Scientist: The target is ATP phosphoribosyltransferase, from the Bacteroidota/Chlorobiota group; this may be one domain of it.
Target sequence: MSQLRIAIQKSGRLQEDSLKLLKESGLQFSNGRDQLKAQVGNLPIELLFLRDDDIPQYVEDRVADIGIVGEKRVG
Starting binder, a nanobody, with both chains numbered sequentially: QVQLQESGGGLVQSGGSLRLSCAASRNIRNFIFMGWYRQAPGNQRELVASILTNGNIDYVDSVKGRFTISRDIAENTVYLQMNSLNPEDTAVYYCKGILYTSTRMTAYWGKGTQVTVSS

Here is the predicted structure of the unmutated complex.
Amino acid sequence: MSQLRIAIQKSGRLQEDSLKLLKESGLQFSNGRDQLKAQVGNLPIELLFLRDDDIPQYVEDRVADIGIVGEKRVG
Amino acid sequence: QVQLQESGGGLVQSGGSLRLSCAASRNIRNFIFMGWYRQAPGNQRELVASILTNGNIDYVDSVKGRFTISRDIAENTVYLQMNSLNPEDTAVYYCKGILYTSTRMTAYWGKGTQVTVSS
């Protein structure tokens, strides 16, 4: 079963909002300090906790399937 | 605006079947997750079946073998085929989707459709 890998920020309000939304949707996982990744217990989803600067590269390299990096300047 | 619209609920006798549809106003390829939830009176809303953007599917134990989630990307629609229904399946069924962009995730709920299973 292939994993869906989602890259999100290591910390901050966007990360907190994203995790809350995922938990409210019924996804079961733990997130602690210093954690680099989390396995969702009830779905084949892996969360990767990365610095903003690293998220686009992880998606480009197909290490992550989806990346949420927050609002940045366009262009 | 993103809208999710459920249909296909109704009254059915025990042992019967219903097919629920959730039509999205946006391309369903852009949803990380789409799921069916149900809420019986006095109970918490519970996840029943889910499908991920990569096609992976999961069910809660109480519906495995009886319910099938599927999607039609061309029609922007997710389905829940419900077979061998029993009165304990009676609930309002809701569709939820998590839309993503490079900058955020946003959750959307449908209005719900009633499923009533008589003995």
């Amino acid at each position: 079963m292939s994993q869906l890998r989602i890259a999100i920020q290591k910390s901050g309000r966007l990360q907190e909002d994203s995790l809350k939304l995922l938990k409210e949707s019924g996804l079961q996982f733990s997130n602690g300090r210093d954690q680099l990744k989390a396995q969702v217990g009830n779905l084949p989803i892996e969360l990767l906790f990365l610095r903003d600067d690293d998220i686009p590269q992880y998606v480009e390299d197909r290490v992550a399937d989806i990346g949420i990096v927050g609002e940045k300047r366009v262009g | 605006q993103v809208q999710l619209q459920e249909s296909g609920g109704g009254l059915v006798q025990s042992g019967g079947s219903l097919r629920l549809s959730c039509a999205a106003s946006r391309n369903i390829r852009n949803f990380i997750f789409m799921g069916w939830y149900r809420q019986a009176p006095g109970n918490q809303r519970e996840l029943v079946a889910s499908i991920l953007t990569n096609g992976n599917i999961d069910y809660v134990d109480s519906v495995k073998g009886r319910f099938t989630i599927s999607r039609d990307i061309a029609e922007n629609t997710v389905y829940l085929q419900m077979n061998s229904l029993n009165p304990e399946d009676t609930a309002v069924y809701y569709c939820k989707g998590i839309l993503y962009t490079s900058t955020r995730m946003t959750a959307y709920w449908g209005k719900g459709t009633q499923v009533t299973v008589s003995s």
Every structure and outcome here is computed by a structure prediction model, from how it scores the interface, and none has been tested by experiment. The first round pairs Y100L + T106I, both in the binder's CDR3. What do the old residues touch, and what happens?

Colleague: Y100 lies against I66 and I68, two strand residues of the target, while T106 only grazes L21 on a helix. With both mutations in, the modelled interface deteriorates sharply, and the parent stays as it was. The model finds no reliable placement for L100 or I106. Leucine lacks tyrosine's aromatic ring and hydroxyl, which may matter here, but the pair can't show which mutation does the harm.

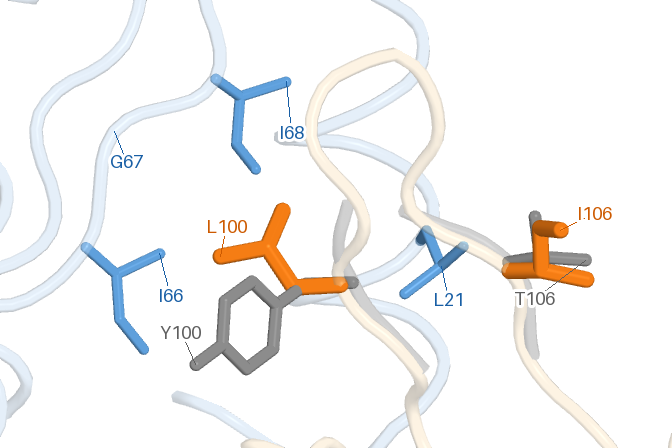
Close-up of Y100L + T106I laid onto the earlier design's pose, with the old side chains gray, the new ones orange and target residues L21, I66, G67 and I68 blue. Here and below, any dashes link polar atoms that lie close in one sampled model; a bond that most other predictions lack is treated as absent in the text.

Scientist: Next is F33R, in CDR1. What is F33 doing in the parent?

Colleague: Its ring sits against L27 and L43, both in target loops. Predicted affinity falls a long way with arginine, so F33 is kept. R33 has no dependable position in the model. A likely reason is polarity: a charged side chain is a poor replacement for an aromatic one beside two leucines.

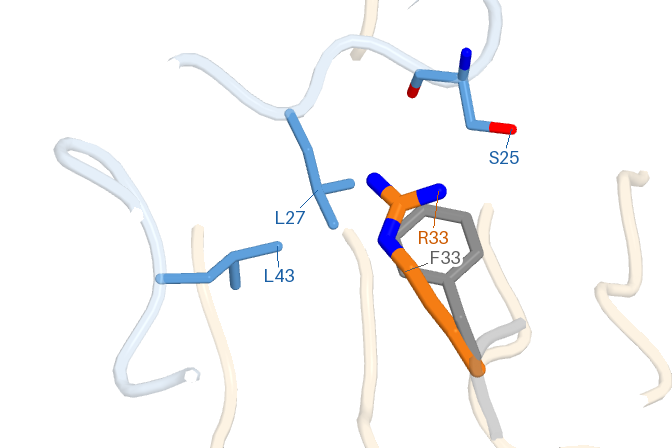
Close-up of F33R laid onto the earlier design's pose, with target residues S25, L27 and L43.

Scientist: T103R puts a positive charge in CDR3. What does the threonine touch?

Colleague: T103 rests on E71, an acidic residue in a target loop. Opposite charges could attract, yet the modelled interface becomes far worse, and the parent is unchanged. R103 isn't placed with any confidence, so there are no new contacts to interpret. They leave the result unexplained.

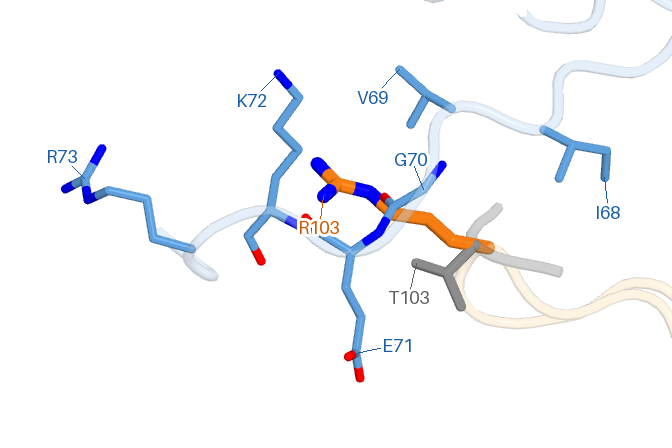
Close-up of T103R laid onto the earlier design's pose, with target residues I68, V69, G70, E71, K72 and R73.

Scientist: Another pair in CDR3: Y100S + S102G. Y100 covers I66 and I68, as before. And S102?

Colleague: S102 forms a hydrogen bond to the target's V69, backbone to backbone. Predicted affinity stays about level, so the parent carries on without these mutations. S100 makes only slight contact with I66 and I68, as expected from a much smaller side chain. G102 keeps the bond to V69, which never depended on the serine side chain. Why losing the tyrosine's packing costs so little is not clear from the contacts.

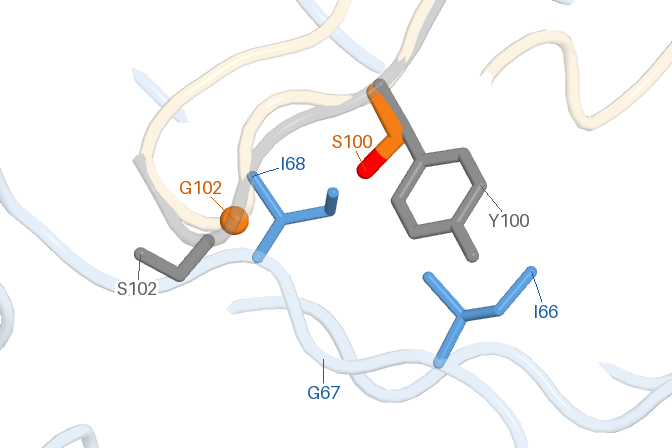
Close-up of Y100S + S102G, with target residues I66, G67 and I68.

Scientist: Now L52P + T103I, one mutation in CDR2 and one in CDR3. What is at stake?

Colleague: L52 packs against the target's L4, P44 and I45, and T103 against E71. The modelled interface deteriorates severely, and both mutations are dropped. Neither P52 nor I103 settles into a credible position. Proline is smaller than leucine and may fill the space beside L4 and I45 less well, but the two effects can't be separated.

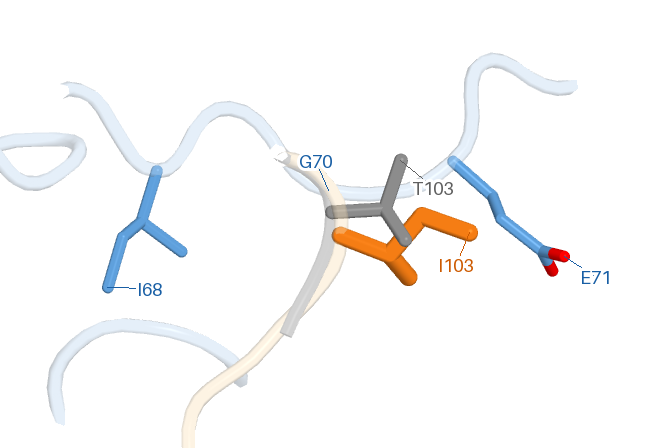
Close-up of T103I, with target residues I68, G70 and E71.

Scientist: T103D tests the opposite charge to arginine at the same position. T103 still sits on E71 in the parent?

Colleague: It does. Predicted affinity drops steeply again, and threonine remains. The model gives D103 no trustworthy placement. Repulsion between two acidic residues, D103 and E71, may contribute, but charge can't be the whole story, because T103R fares just as badly in kind.

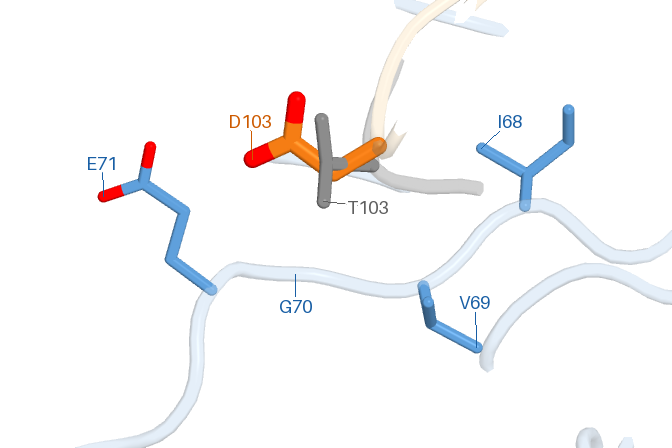
Close-up of T103D, with target residues I68, V69, G70 and E71.

Scientist: Two CDR2 mutations come together: L52W + N56G. L52 contacts L4, P44 and I45. What does N56 contribute?

Colleague: Its side chain hydrogen-bonds to the backbone of S2, and it also touches P44. The modelled interface improves, and this double mutant becomes the parent. W52 reaches L22, S25, L27, L43 and I45, while G56 only brushes M1 and L43. Nearby, F33 moves from L27 and L43 to S25, and the Y37 side chain's hydrogen bond shifts from the backbone of S25 to that of E24. The large aromatic surface of tryptophan probably helps, though the pair doesn't isolate it from the glycine.

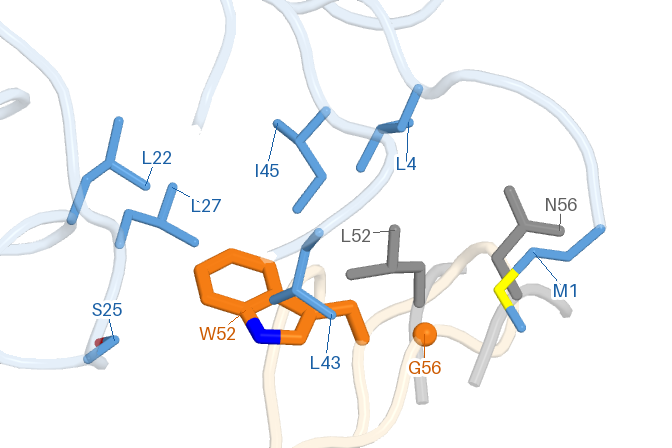
Close-up of L52W + N56G, with target residues M1, L4, L22, S25, L27, L43 and I45.

Scientist: On that new parent, N54V + T101W. What do N54 and T101 do now?

Colleague: The N54 side chain, in CDR2, hydrogen-bonds to the backbone of S2 and P44 and packs against L4. T101, in CDR3, lightly touches G67 and I68. Predicted affinity falls, so both are rejected. V54 keeps L4 but, being nonpolar, can't replace the hydrogen bonds, which may explain part of the loss. W101 finds no stable partner on the target, and I32 loses L4 and I6. The share of each mutation is unknown.

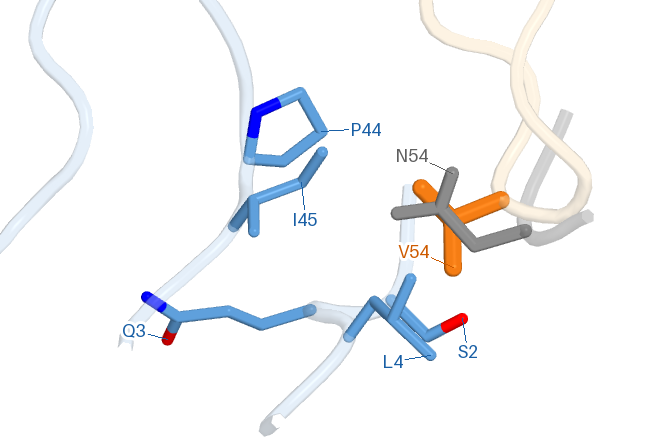
Close-up of N54V, with target residues S2, Q3, L4, P44 and I45.

Scientist: M105Y, in CDR3, swaps a flexible side chain for an aromatic one. Where does M105 sit?

Colleague: Against S18 and L22 on a target helix and I68 on a strand. The modelled interface deteriorates badly, and methionine stays in the parent. Y105 meets L21 and I68 but loses S18 and L22, and the whole binder shifts its pose. Tyrosine's bulkier, rigid ring probably doesn't fit the space that methionine fills.

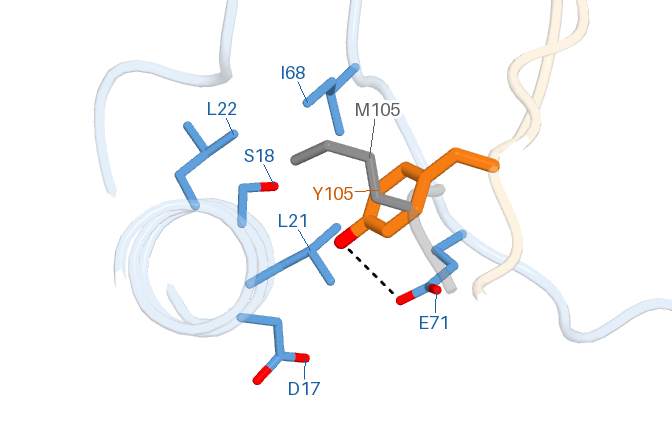
Close-up of M105Y, with target residues D17, S18, L21, L22, I68 and E71.

Scientist: Back to CDR1 with F33W. In this parent F33 packs against S25. Does a larger aromatic ring suit the spot?

Colleague: Not by this prediction: affinity is expected to fall far, and F33 is retained. W33 still packs against S25, but contacts around it disappear: I32 with L4, W52 with L43, and the hydrogen bond from D58 to the target's N42. The extra size may be crowding its neighbors.

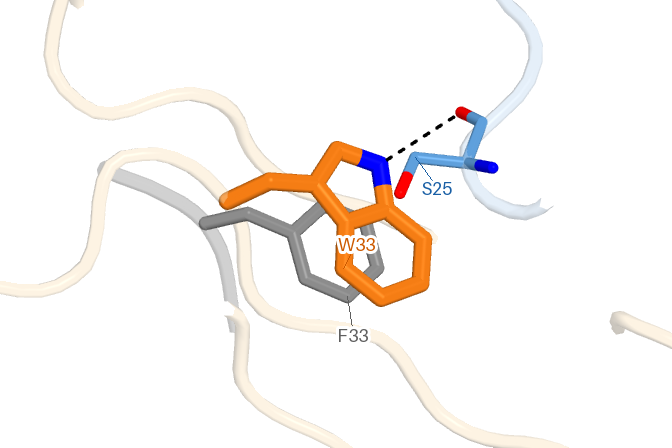
Close-up of F33W, with target residue S25.

Scientist: G56D puts an acidic side chain in CDR2, where glycine just brushes M1 and L43. How does it do?

Colleague: The modelled interface becomes much worse, so glycine remains. D56 has no position the model can support. A negative charge close to the nonpolar side chains of M1 and L43 is a plausible problem, as is the added size where glycine has no side chain.

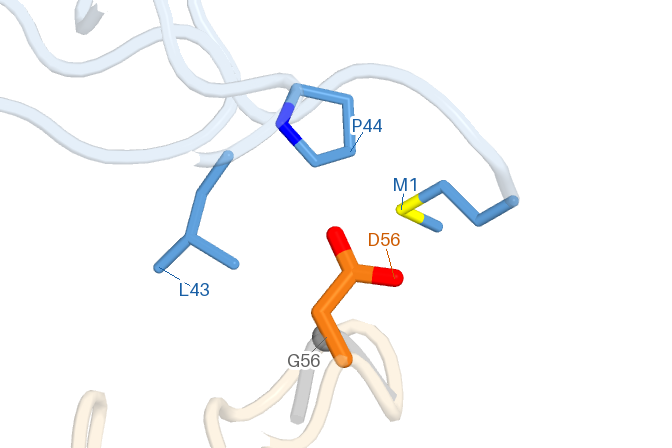
Close-up of G56D, with target residues M1, L43 and P44.

Scientist: N54L stands alone this time. N54 bonds to the backbone of S2 and P44 and packs on L4. Can leucine do the job?

Colleague: Less well: predicted affinity declines, though not drastically, and the parent keeps asparagine. L54 still packs against L4 but loses both hydrogen bonds, and T53 loses its own contact with L4. Y100 gains a hydrogen bond to the backbone of G67, evidently not enough to compensate. Leucine's lack of a polar group is the likely cause.

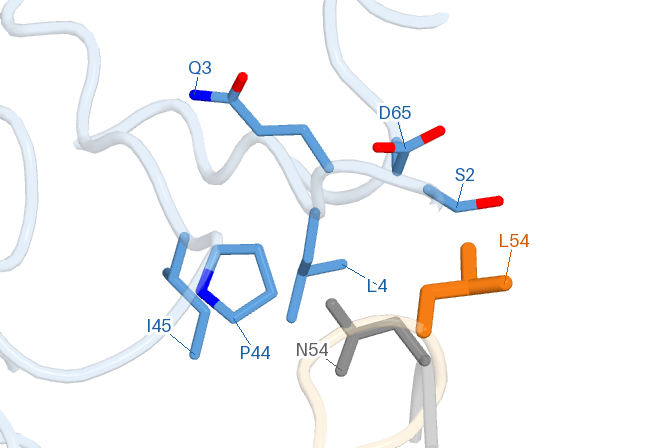
Close-up of N54L, with target residues S2, Q3, L4, P44, I45 and D65.

Scientist: W52Q + T101W, then. W52 covers L22, S25, L27, L43 and I45, and T101 skims G67 and I68. What follows?

Colleague: The modelled interface deteriorates heavily, and the parent stands. Neither Q52 nor W101 is placed reliably. Glutamine is polar and has no aromatic ring, so it probably makes a poor substitute among those leucines and I45. T101W may add to the damage, and this round can't divide the blame.

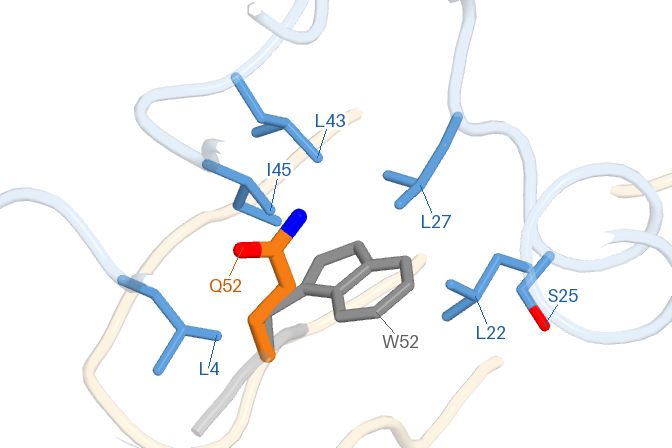
Close-up of W52Q laid onto the earlier design's pose, with target residues L4, L22, S25, L27, L43 and I45.

Scientist: W52L + T103N returns leucine to position 52. T103 now packs on G70 and E71. What do the two mutations do together?

Colleague: Predicted affinity barely moves, so the parent is kept. L52 holds L43, P44 and I45 but gives up L22, S25 and L27, in keeping with its smaller size. N103 makes a backbone-to-backbone hydrogen bond with V69 and packs against it. F33 regains L27 while I32 loses L4 and I6. Gains and losses may offset each other, but the pair hides what each mutation does.

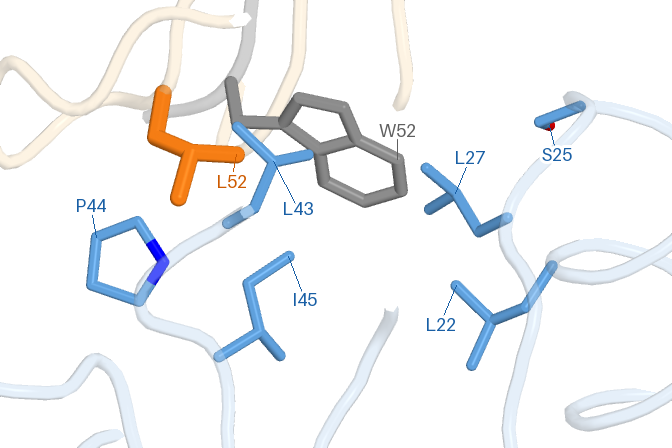
Close-up of W52L, with target residues L22, S25, L27, L43, P44 and I45.

Scientist: F33Y + T106P spans CDR1 and CDR3. F33 packs on S25, and T106 has only a faint contact with L21. Is a hydroxyl on the ring tolerated?

Colleague: The pair fares far worse in the modelled interface, and neither mutation is adopted. Both Y33 and P106 lack a believable placement. Tyrosine adds size and polarity to phenylalanine, which may not suit this spot, but T106P could equally be responsible.

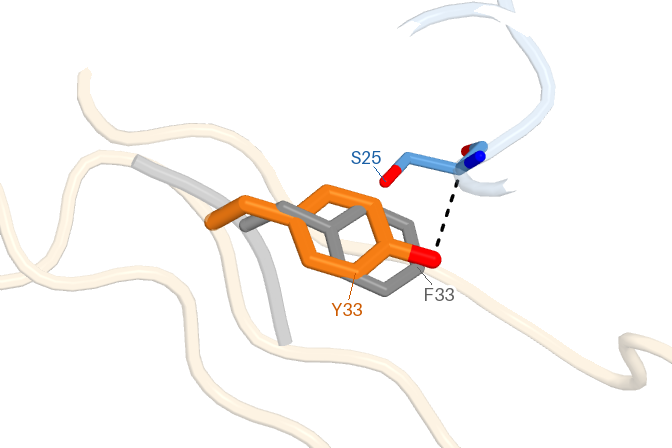
Close-up of F33Y, with target residue S25.

Scientist: A107P, near the end of CDR3. Alanine scarcely reaches L21 in this parent. What does proline change?

Colleague: The modelled interface improves, and A107P joins the parent. P107 now packs against L21, plausibly because proline offers more nonpolar surface than alanine. Elsewhere, R104 forms a salt bridge with E71, the Y100 side chain hydrogen-bonds to the backbone of G67, and T103 packs on V69. In exchange, I32 loses L4 and I6, and S102 loses its backbone bond to V69.

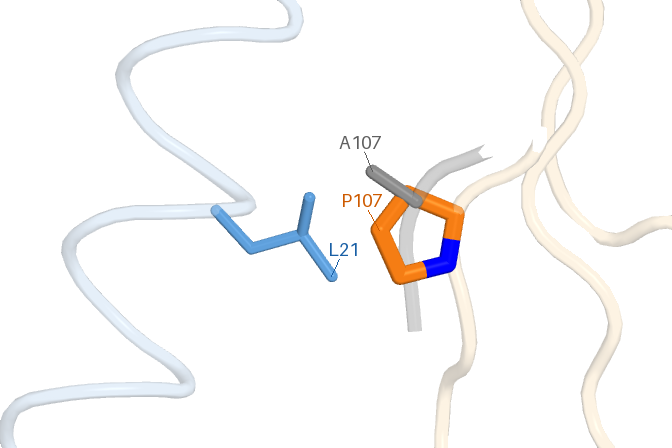
Close-up of A107P, with target residue L21.

Scientist: With that parent, Y100I. Y100 packs on I66 and I68 and bonds to the backbone of G67. Is a nonpolar side chain enough?

Colleague: Predicted affinity falls, and tyrosine stays. I100 still covers I66 and I68, but it has no polar group to keep the bond to G67, a likely part of the cost. The R104 salt bridge with E71 also goes, along with T103 on V69 and M105 on L21. I32 recovers L4 and I6, without making up the difference.

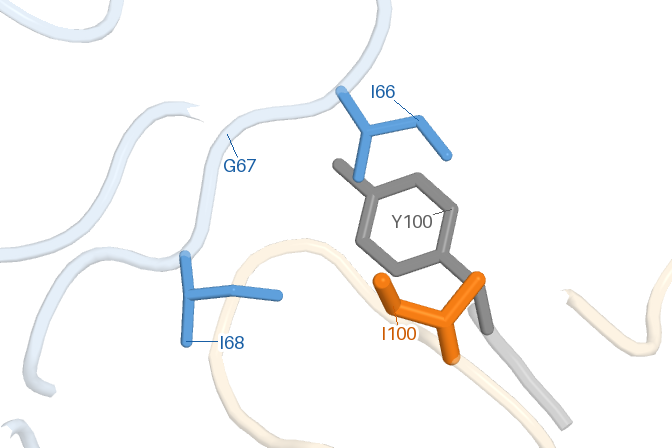
Close-up of Y100I, with target residues I66, G67 and I68.

Scientist: N54L again, now beside P107. N54 has the same bonds to S2 and P44 and the same contact with L4. Does the new background alter the result?

Colleague: No, the modelled interface again deteriorates, by a plain margin, and asparagine is kept. L54 packs against S2 and L4, yet both hydrogen bonds are gone. Losing that polar role remains the likeliest reason.

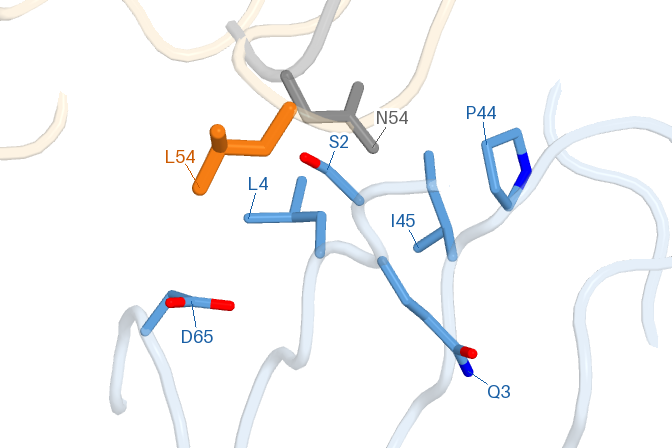
Close-up of N54L, with target residues S2, Q3, L4, P44, I45 and D65.

Scientist: And F33I + N54V? F33 packs on S25, and N54 does what you just described.

Colleague: Predicted affinity plunges, and the parent is unchanged. I33 and V54 both lack a secure position. Isoleucine removes the aromatic ring and valine removes the polar group, so either loss could matter, and the pair doesn't separate them.

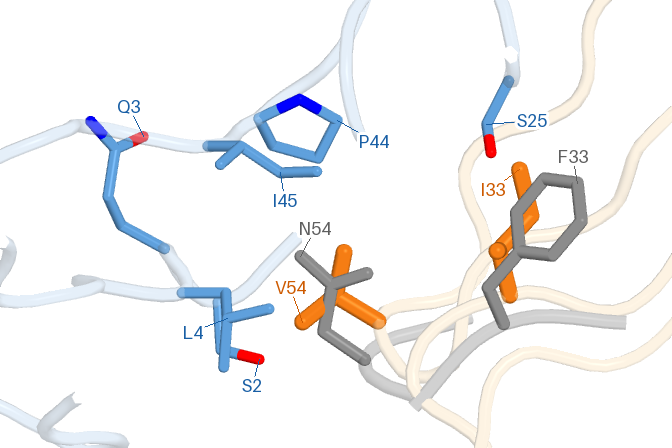
Close-up of F33I + N54V, with target residues S2, Q3, L4, S25, P44 and I45.

Scientist: Which design stands at the end?

Colleague: The parent carrying L52W + N56G + A107P, whose modelled interface is far better than the start's.
Final binder sequence: QVQLQESGGGLVQSGGSLRLSCAASRNIRNFIFMGWYRQAPGNQRELVASIWTNGGIDYVDSVKGRFTISRDIAENTVYLQMNSLNPEDTAVYYCKGILYTSTRMTPYWGKGTQVTVSS

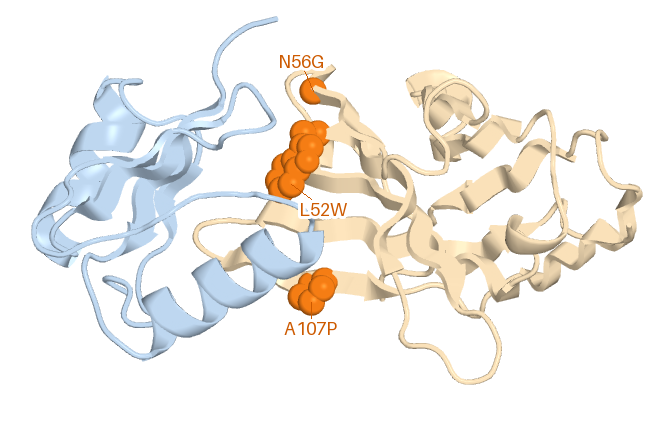
The whole final complex, with the target pale blue, the binder pale orange and the side chains that differ from the start shown as orange spheres.

Scientist: So what does this target want from a binder?

Colleague: The predictions favor nonpolar bulk at position 52, against L22, L27, L43 and I45. Tryptophan is the current choice, but it arrived with N56G, and W52L + T103N came out level, so its edge over leucine is unproven. Proline and glutamine there did badly, each with a partner mutation.

Position 33 favors phenylalanine. Arginine and tryptophan each failed alone, while tyrosine and isoleucine failed in pairs. Position 54 favors a polar side chain that can bond to the backbone of S2 and P44: leucine was worse in two backgrounds. At 56, small and uncharged looks safer than aspartate.

In CDR3, methionine at 105 suits S18, L21, L22 and I68 better than tyrosine does. Proline at 107 is the clearest gain, since it was tested alone, and it packs on L21. Tyrosine at 100 can combine packing on I66 and I68 with a bond to G67; isoleucine was worse, although Y100S + S102G cost little in the starting design.

Keep threonine at 103: arginine and aspartate both did badly there, and asparagine was level only alongside W52L. E71 is instead met by R104, whose salt bridge is worth preserving, though R104 itself was never varied. Avoid tryptophan at 101 too, with some doubt, because both rounds containing it also changed another residue.